# Fitting an antibody Fv to a HicA family toxin

A phenylalanine stands out from a strand of the target, offering an aromatic surface in a site that also holds lysines, polar side chains and helical isoleucines. The target is an addiction module toxin of the HicA family from an unclassified member of the Parcubacteria group, and the binder is an antibody Fv.

Target sequence: MQPDIPSDCSQKRFLKACKKAGLIIDYYGGKGSHAKAIDPKTNQFITVQNKLHRIIIKEKIKILNAWGYIISL

Starting design: VH: QVQLVQSGGGVVQPGRSLKLSCLASGYSISDYDMNWVKQRPGRGLEWIGRIADDGSEIHYNQDFKDRFTISRDKSKNTLYLQMNSLRPEDTAVYYCAREGDMKLADWGQGTLVTVSS VL: DIQMTQSPSTLSASVGDRVTITCKASENIRKQLSWYQQKPGKAPKLLIYGASTLQTGVPSRFSGSGSGTDFTLTISSLQPDDFATYYCGQTGNSNITFGQGTKVEVK

In silico complex, binder last:
């Protein structure tokens, strides 16, 4: 299930939720200031920017849900 | 409904400058990294660079860093490529593309630049 | 930078053939690999991302596999619409690099 999605979210907040859900966080392995959230089951990752607006939060959560993770912000 | 409409190409003499435009609709360019890609006639795709969603960083392929500049105007939802000191080898189709996770899913139609003496 | 090498450079095939194109990365890019189709005069069209995820609207005869450095695009039964040039592209680091392309042409 999806909770209410905020209008924006910091990288730190989003990565904390990813880590809680079981993703591996690489703070410095992304492109520039972006971090990585890595699926330990498949070794694939998404990048997480400094500030995420609502549409981006929804897109990231949709991907992570498809990987089997529930994200609670 | 995402659409990238390109403009600003044409025929120019060597040594001149040209500025390409890429107008986005259906989304805000402040939400996604945006890219430029070059394709010379009969050749493959070559990444030029990207501007980050928040505009704080611009990453360049080293081959283009000295003569090409990426910029944007958020109020016009438009991405730009400034090309200086143009050479015959810069003759190519130039694409803008919206970057997603693991993909470049949305591409402009391409802009032909011909550098000819 | 990460080098992407495609094989073959050109492939002659007939409608109905199974077509396989490979892409090798010079270093580990996990699953951060996409495949694009391009026809003359047109922009590239995304087919597959994340090595194996089919883009919405792309026919199921296209599939992708691989992880790490070795990746494969497969067309299970070539159709007339599939004669085109194919590119792999990597997003495993901050730079994007493409393979040199594979032209699939009529035998």
């Amino acid at each position: 299930m999806q909770p209410d999605i905020p209008s924006d979210c910091s990288q730190k907040r989003f990565l904390k939720a990813c880590k809680k859900a079981g993703l591996i966080i690489d703070y410095y392995g992304g492109k520039g200031s972006h971090a990585k959230a890595i699926d330990p089951k498949t070794n694939q990752f998404i990048t997480v920017q400094n500030k995420l607006h609502r549409i981006i939060i929804k897109e990231k959560i949709k991907i992570l849900n498809a990987w089997g993770y529930i994200i609670s912000l | 409904q995402v659409q990238l409409v390109q403009s600003g190409g044409g025929v120019v003499q060597p040594g001149r400058s040209l500025k390409l435009s890429c107008l986005a609709s259906g989304y805000s360019i402040s939400d996604y990294d945006m890219n430029w890609v070059k394709q010379r006639p009969g050749r493959g795709l070559e990444w030029i660079g990207r501007i980050a969603d928040d505009g704080s960083e611009i990453h360049y392929n080293q081959d283009f860093k000295d003569r090409f500049t990426i910029s944007r105007d958020k109020s016009k939802n438009t991405l730009y490529l400034q090309m200086n000191s143009l050479r015959p080898e810069d003759t190519a189709v130039y694409y803008c593309a919206r970057e997603g996770d693991m993909k470049l899913a949305d591409w402009g139609q391409g802009t032909l630049v011909t550098v000819s003496s | 930078d990460i080098q992407m090498t495609q094989s073959p450079s050109t492939l002659s095939a007939s409608v109905g053939d199974r077509v396989t194109i490979t892409c090798k990365a010079s270093e580990n890019i996990r699953k951060q690999l996409s495949w694009y189709q391009q026809k003359p005069g047109k922009a590239p069209k995304l087919l597959i991302y994340g090595a194996s995820t089919l883009q919405t609207g792309v026919p199921s005869r296209f599939s992708g596999s691989g992880s790490g450095t070795d990746f494969t695009l497969t067309i299970s039964s070539l159709q007339p619409d599939d004669f085109a040039t194919y590119y792999c592209g990597q997003t495993g680091n901050s730079n994007i690099t493409f393979g040199q392309g594979t032209k699939v042409e009529v035998k």

All structures and binding changes described here are computational predictions, not observations. Binder residues carry H: for the heavy chain or L: for the light chain, while target residues have no prefix. Numbering runs sequentially along each chain and follows no antibody scheme.

In the starting model, the light chain's first loop, CDR-L1, lies along Asn43, Gln44 and Phe45. CDR-H1 meets the helix at Ile56 and Glu59, CDR-H2 covers the loop from Lys31 to Ser33, and CDR-H3 reaches Thr47 and Lys60. Each round makes one swap in the current lead, which at first is the starting design.

## Round 1: L:Thr91 to Ile

With L:Thr91 changed to Ile, the design is predicted to bind worse. The threonine, in CDR-L3, only grazes Phae45, and the variant has no reliable pose to inspect. Isoleucine adds bulk and removes a hydroxyl, which may disturb the loop, but so faint a contact does not explain the loss.

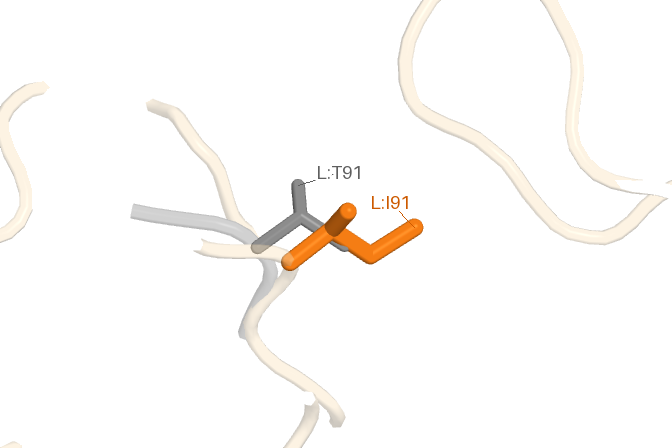
L:Thr91 to Ile is overlaid on the earlier pose, with the old side chain gray and the new one orange; target residues, blue in other close-ups, are too distant to draw. In every panel, a dashed line is a polar contact in that particular model; only those that persist from model to model count as bonds in the text.

## Round 2: L:Arg30 to Gln

Swapping L:Arg30 to Gln leaves predicted affinity far lower. This CDR-L1 arginine hydrogen-bonds to the backbone and side chain of Asn43 and rests against Asn43 and Phae45, although it also lies near the positive Lys36. Glutamine would remove that repulsion, yet the variant cannot be placed with confidence. Arginine's reach and hydrogen bonding appear to outweigh the awkward charge.

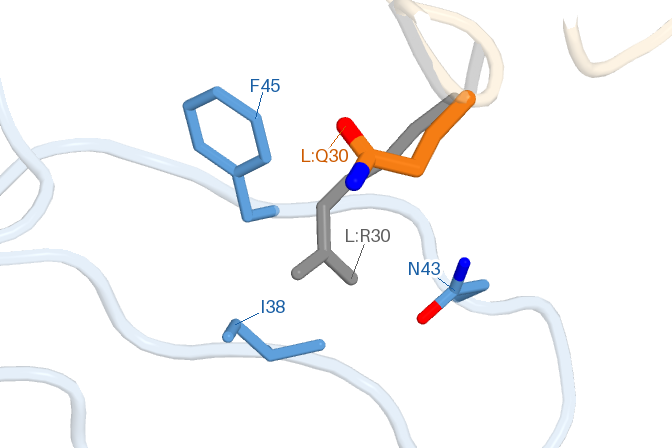
L:Arg30 to Gln is overlaid on the earlier pose beside Ile38, Asn43 and Phe45.

## Round 3: L:Arg30 to Lys

L:Arg30 to Lys comes out behind in the prediction. Lysine keeps the charge and still touches Asn43, but loses the hydrogen bonds to it and the packing against Phae45. Contacts also shift in CDR-H2. Charge alone seems insufficient here, which points to the flat, donor-rich guanidinium group of arginine as the useful feature.

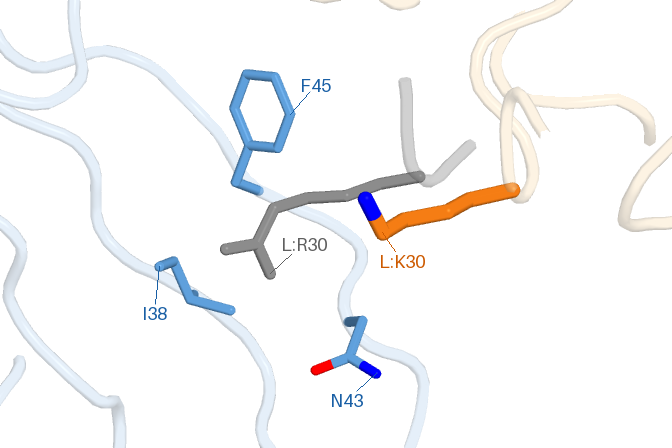
L:Arg30 to Lys is shown with Ile38, Asn43 and Phe45.

## Round 4: H:Asp53 to Pro

Predicted affinity is about the same after swapping H:Asp53 to Pro. In CDR-H2, the aspartate both touches Gln49 and hydrogen-bonds to it, whereas proline keeps only the packing. Meanwhile H:Asp33 picks up a hydrogen bond to Gln49 and contact with His34, which may compensate. The swap is not kept.

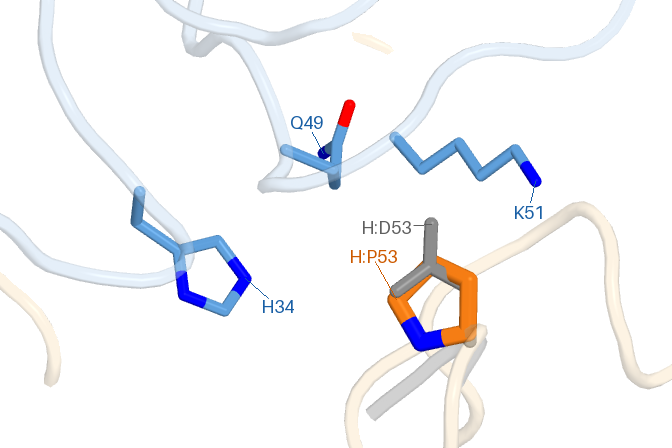
H:Asp53 to Pro appears with His34, Gln49 and Lys51.

## Round 5: H:Glu57 to Gln

Changing H:Glu57 to Gln comes out roughly level in the prediction. The CDR-H2 glutamate lies against Gly32 and Ser33, bonding to the serine's side chain and backbone. Glutamine bonds to the Gly32 backbone instead. A neutral polar group apparently serves this loop about as well as a charged one, and the current lead keeps its glutamate.

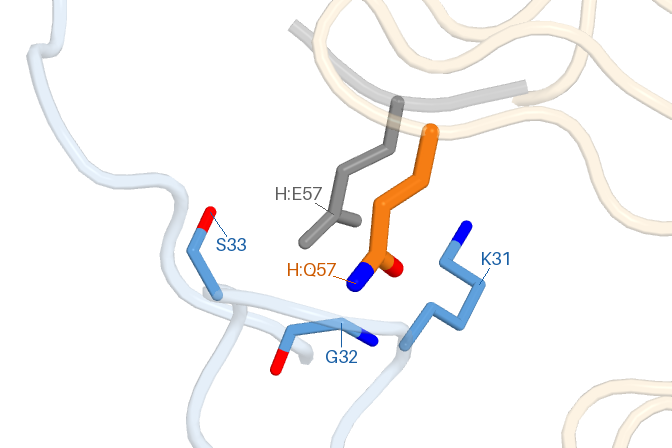
H:Glu57 to Gln is shown beside Lys31, Gly32 and Ser33.

## Round 6: H:Tyr32 to His

The modelled interface deteriorates sharply on swapping H:Tyr32 to His. This CDR-H1 tyrosine leans on Ile56 and Glu59 of the helix and hydrogen-bonds to Glu59. No dependable pose emerges with histidine. Its smaller, more polar ring probably cannot cover the isoleucine and reach the glutamate together.

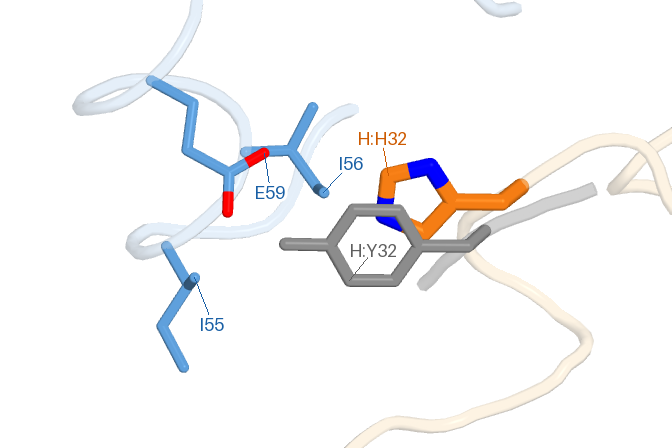
H:Tyr32 to His is drawn with Ile55, Ile56 and Glu59.

## Round 7: H:Asp101 to Glu

H:Asp101 to Glu is predicted to bind much worse. From CDR-H3, the aspartate fits against Ile46 and Ile63, hydrogen-bonds to the Thr47 backbone and forms a salt bridge with Lys60. The variant's placement is uncertain. Since glutamate preserves the charge, its extra methylene is the likely problem, carrying the carboxylate out of register with its partners.

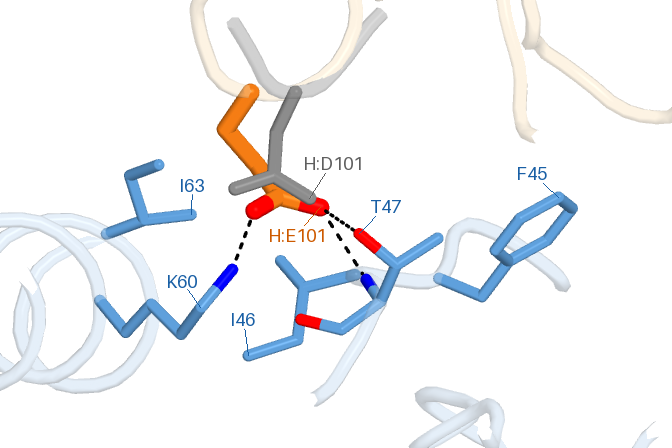
H:Asp101 to Glu is shown among Phe45, Ile46, Thr47, Lys60 and Ile63.

## Round 8: L:Ser94 to Tyr

The swap of L:Ser94 to Tyr falls far behind in the prediction. The small CDR-L3 serine sits against Lys31, and with tyrosine the complex has no trustworthy pose. A large ring may crowd the area where Lys31 forms salt bridges with H:Asp33 and H:Glu99.

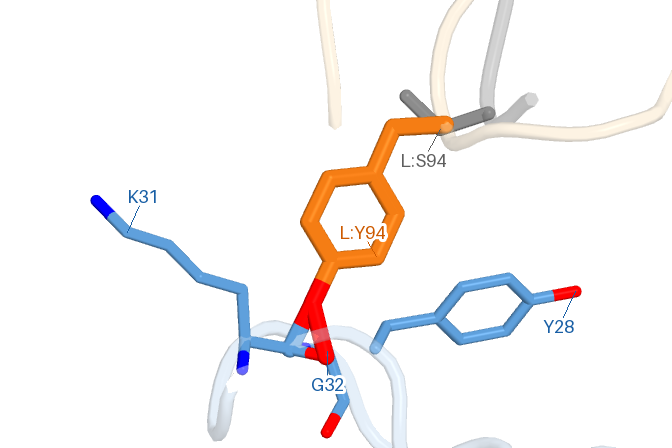
L:Ser94 to Tyr appears with Tyr28, Lys31 and Gly32.

## Round 9: H:Asp101 to Gly

Predicted affinity is far lower for H:Asp101 to Gly. Glycine has no side chain to pair with Lys60 or fill the space by Ile46 and Ile63, and the variant finds no convincing pose. Added flexibility in CDR-H3 may compound the loss. The starting design remains the current lead.

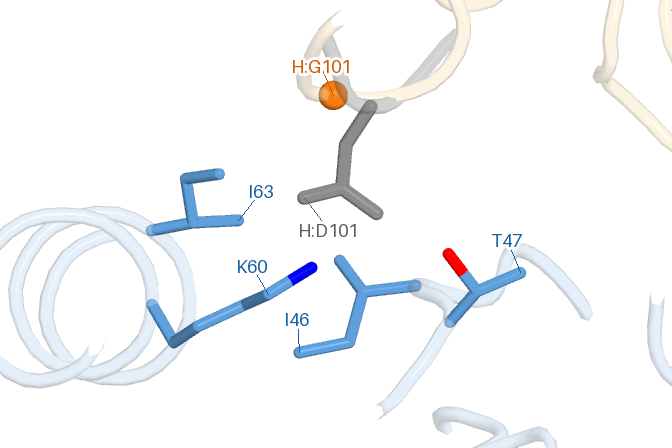
H:Asp101 to Gly is overlaid on the earlier pose with Ile46, Thr47, Lys60 and Ile63.

## Round 10: L:Gly92 to Leu

With L:Gly92 changed to Leu, the design is predicted to bind better. The CDR-L3 glycine hardly reaches Lys36 or Phe45, whereas leucine settles against the phenylalanine. Covering that ring with a nonpolar side chain plausibly supplies the gain. Elsewhere H:Asp53 gains a hydrogen bond to His34, while H:Glu57 loses contacts with Ser33 and L:Ser94 eases away from Lys31. This variant becomes the current lead.

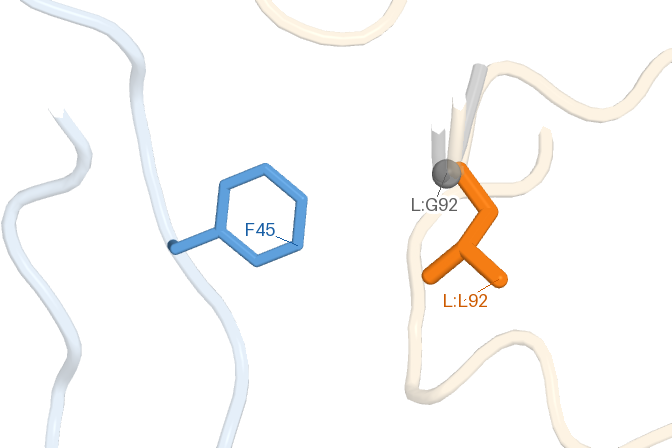
L:Gly92 to Leu is shown next to Phe45.

## Round 11: L:Lys31 to Arg

L:Lys31 to Arg comes out ahead in the prediction. Either side chain at this CDR-L1 position lies along Thr42 and Gln44, but arginine adds a hydrogen bond to Gln44. With charge and packing partners unchanged, that bond is the simplest explanation. The swap is carried forward alongside L:Leu92.

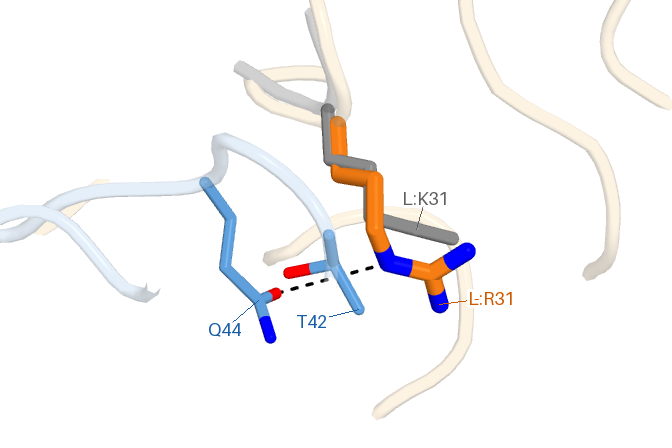
L:Lys31 to Arg is drawn with Thr42 and Gln44.

## Round 12: H:Arg50 to Tyr

After swapping H:Arg50 to Tyr, the modelled interface deteriorates greatly. The CDR-H2 arginine holds a positive charge close to Lys31, and tyrosine replaces that repulsion with packing. New contacts also form with Asn43, Gln44 and Thr47. However, H:Glu57 loses its hold on Gly32, and H:Tyr32 no longer rests against Glu59. The arginine may help organize acidic neighbours in the binder, though the contacts do not clearly account for so large a drop.

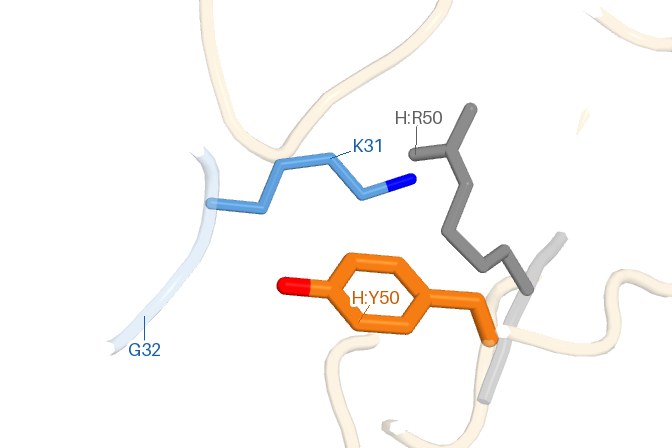
H:Arg50 to Tyr appears beside Lys31 and Gly32.

## Round 13: L:Ser94 to Trp

L:Ser94 to Trp is predicted to bind far worse. In the current lead the serine only brushes Lys31, while tryptophan presses against it. The heavy chain gains hydrogen bonds to His34 and Gln49 but loses those from H:Asp31 to His53, H:Asp53 to His34 and H:Glu57 to Gly32. Together with the tyrosine result, this suggests that a bulky ring here upsets the seating of the Fv.

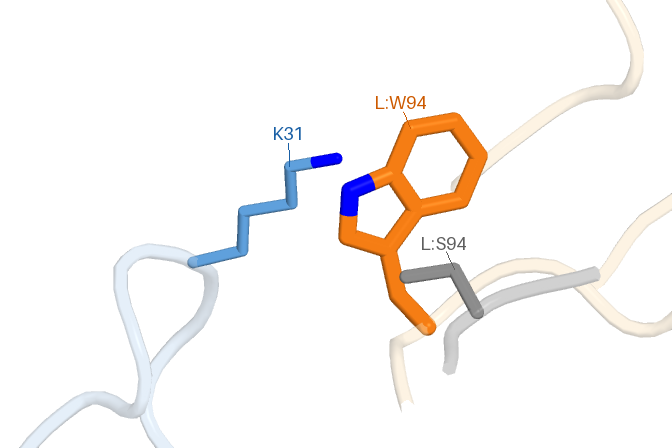
L:Ser94 to Trp is shown with Lys31.

## Round 14: H:Ala52 to Leu

The modelled interface improves with H:Ala52 to Leu. Alanine makes no consistent contact from this CDR-H2 position, but leucine is long enough to meet His34. Around it, H:Arg50 comes to rest against Lys31 and H:Asp53 engages Gln49, while H:Glu57 gives up its bond to the Gly32 backbone. Leucine probably fills unused space beside the histidine ring, and it joins the current lead.

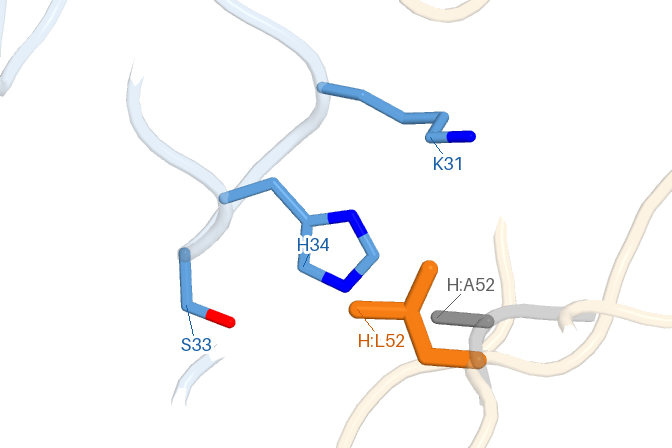
H:Ala52 to Leu is drawn with Lys31, Ser33 and His34.

## Round 15: H:Asp101 to Tyr

Changing H:Asp101 to Tyr puts the design far behind in the prediction. A bulky, neutral ring replaces the carboxylate that links Thr47 and Lys60, and no reliable pose results. Glutamate, glycine and tyrosine all fare badly, so this spot seems to require both negative charge and short reach.

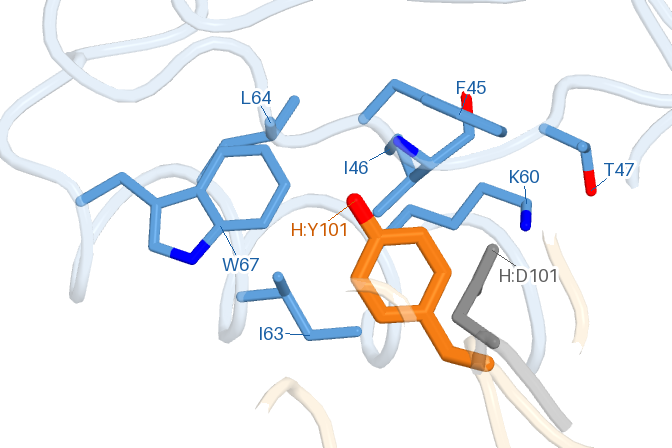
H:Asp101 to Tyr is overlaid on the earlier pose among Phe45, Ile46, Thr47, Lys60, Ile63, Leu64 and Trp67.

## Round 16: H:Asp31 to Glu

H:Asp31 to Glu leaves predicted affinity essentially unchanged. The CDR-H1 aspartate hydrogen-bonds to His53 and touches Ile56, whereas glutamate simply lies against His53. The new packing may offset the loss, or the original contacts may contribute little. The current lead retains aspartate.

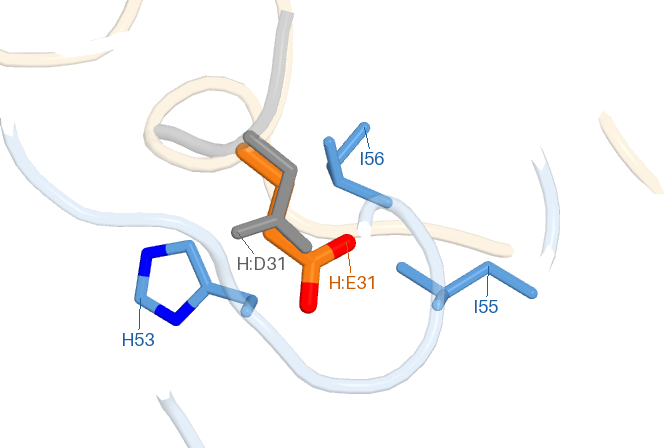
H:Asp31 to Glu appears with His53, Ile55 and Ile56.

## Round 17: L:Leu92 to Glu

Predicted affinity is lower on swapping L:Leu92 to Glu. Glutamate still meets Phe45, but forms no salt bridge with nearby Lys36, and L:Arg30 loses its bond to the Asn43 backbone. A carboxylate is costly to strip of water, which probably makes it a poorer partner for the ring. Leucine stays.

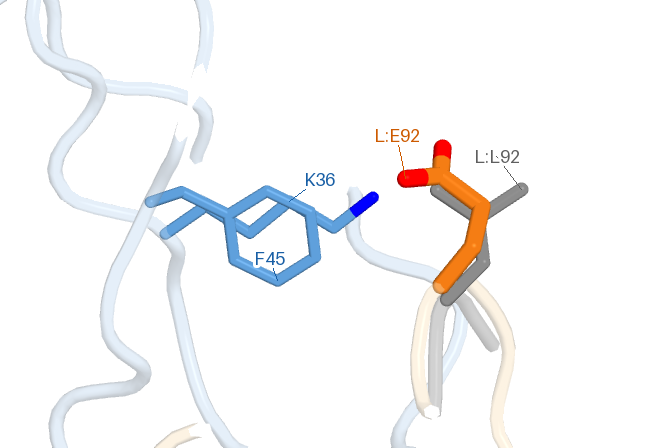
L:Leu92 to Glu is shown with Lys36 and Phe45.

## Round 18: H:Tyr32 to Lys

With H:Tyr32 changed to Lys, the design is predicted to bind much worse. Lysine forms a salt bridge with Glu59 but gives up tyrosine's packing along the helix. Although H:Met102 gains contact with Phe45 and Thr47, H:Asp101 parts from Ile63 and L:Arg30 loses its hydrogen bonds to Asn43. An ion pair is apparently no substitute for a ring that both covers Ile56 and bonds to Glu59.

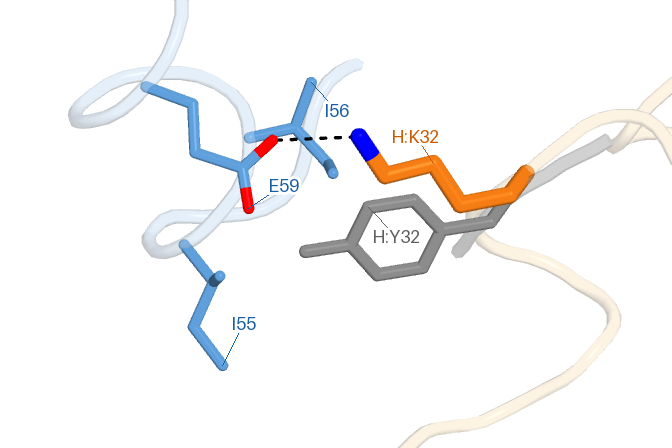
H:Tyr32 to Lys is drawn with Ile55, Ile56 and Glu59.

## The final design

The best design carries L:Gly92 to Leu, L:Lys31 to Arg and H:Ala52 to Leu. It is predicted to bind far better than the start, and its interface is modelled with confidence.

Final design: VH: QVQLVQSGGGVVQPGRSLKLSCLASGYSISDYDMNWVKQRPGRGLEWIGRILDDGSEIHYNQDFKDRFTISRDKSKNTLYLQMNSLRPEDTAVYYCAREGDMKLADWGQGTLVTVSS VL: DIQMTQSPSTLSASVGDRVTITCKASENIRRQLSWYQQKPGKAPKLLIYGASTLQTGVPSRFSGSGSGTDFTLTISSLQPDDFATYYCGQTLNSNITFGQGTKVEVK

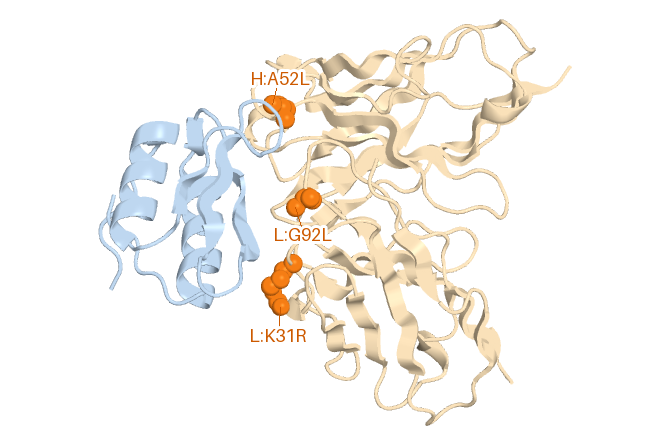
The final complex shows the target in pale blue and the binder in pale orange, with side chains that differ from the start as orange spheres.

## What this target wants from a binder

The predictions favor keeping three anchors. H:Asp101 supplies a short acid for Lys60 and the Thr47 backbone, H:Tyr32 a hydroxyl-bearing ring for Ile56 and Glu59, and L:Arg30 a guanidinium side chain for Asn43 and Phae45. Even chemically similar replacements lower predicted affinity.

Around these anchors, the predictions favor leucine where a small residue falls short of a target ring, as with L:Leu92 at Phe45 and H:Leu52 at His34. They also prefer L:Arg31, which can hydrogen-bond to Gln44. H:Asp31, H:Asp53 and H:Glu57 each tolerate the one replacement tried, without benefit.

The predictions argue against an acid at L:92 and against new aromatic bulk near the target's Lys31. That lysine already pairs with H:Asp33 and H:Glu99, and the modelled interface does best with a small L:Ser94 beside it and H:Arg50 left in place, despite its like charge.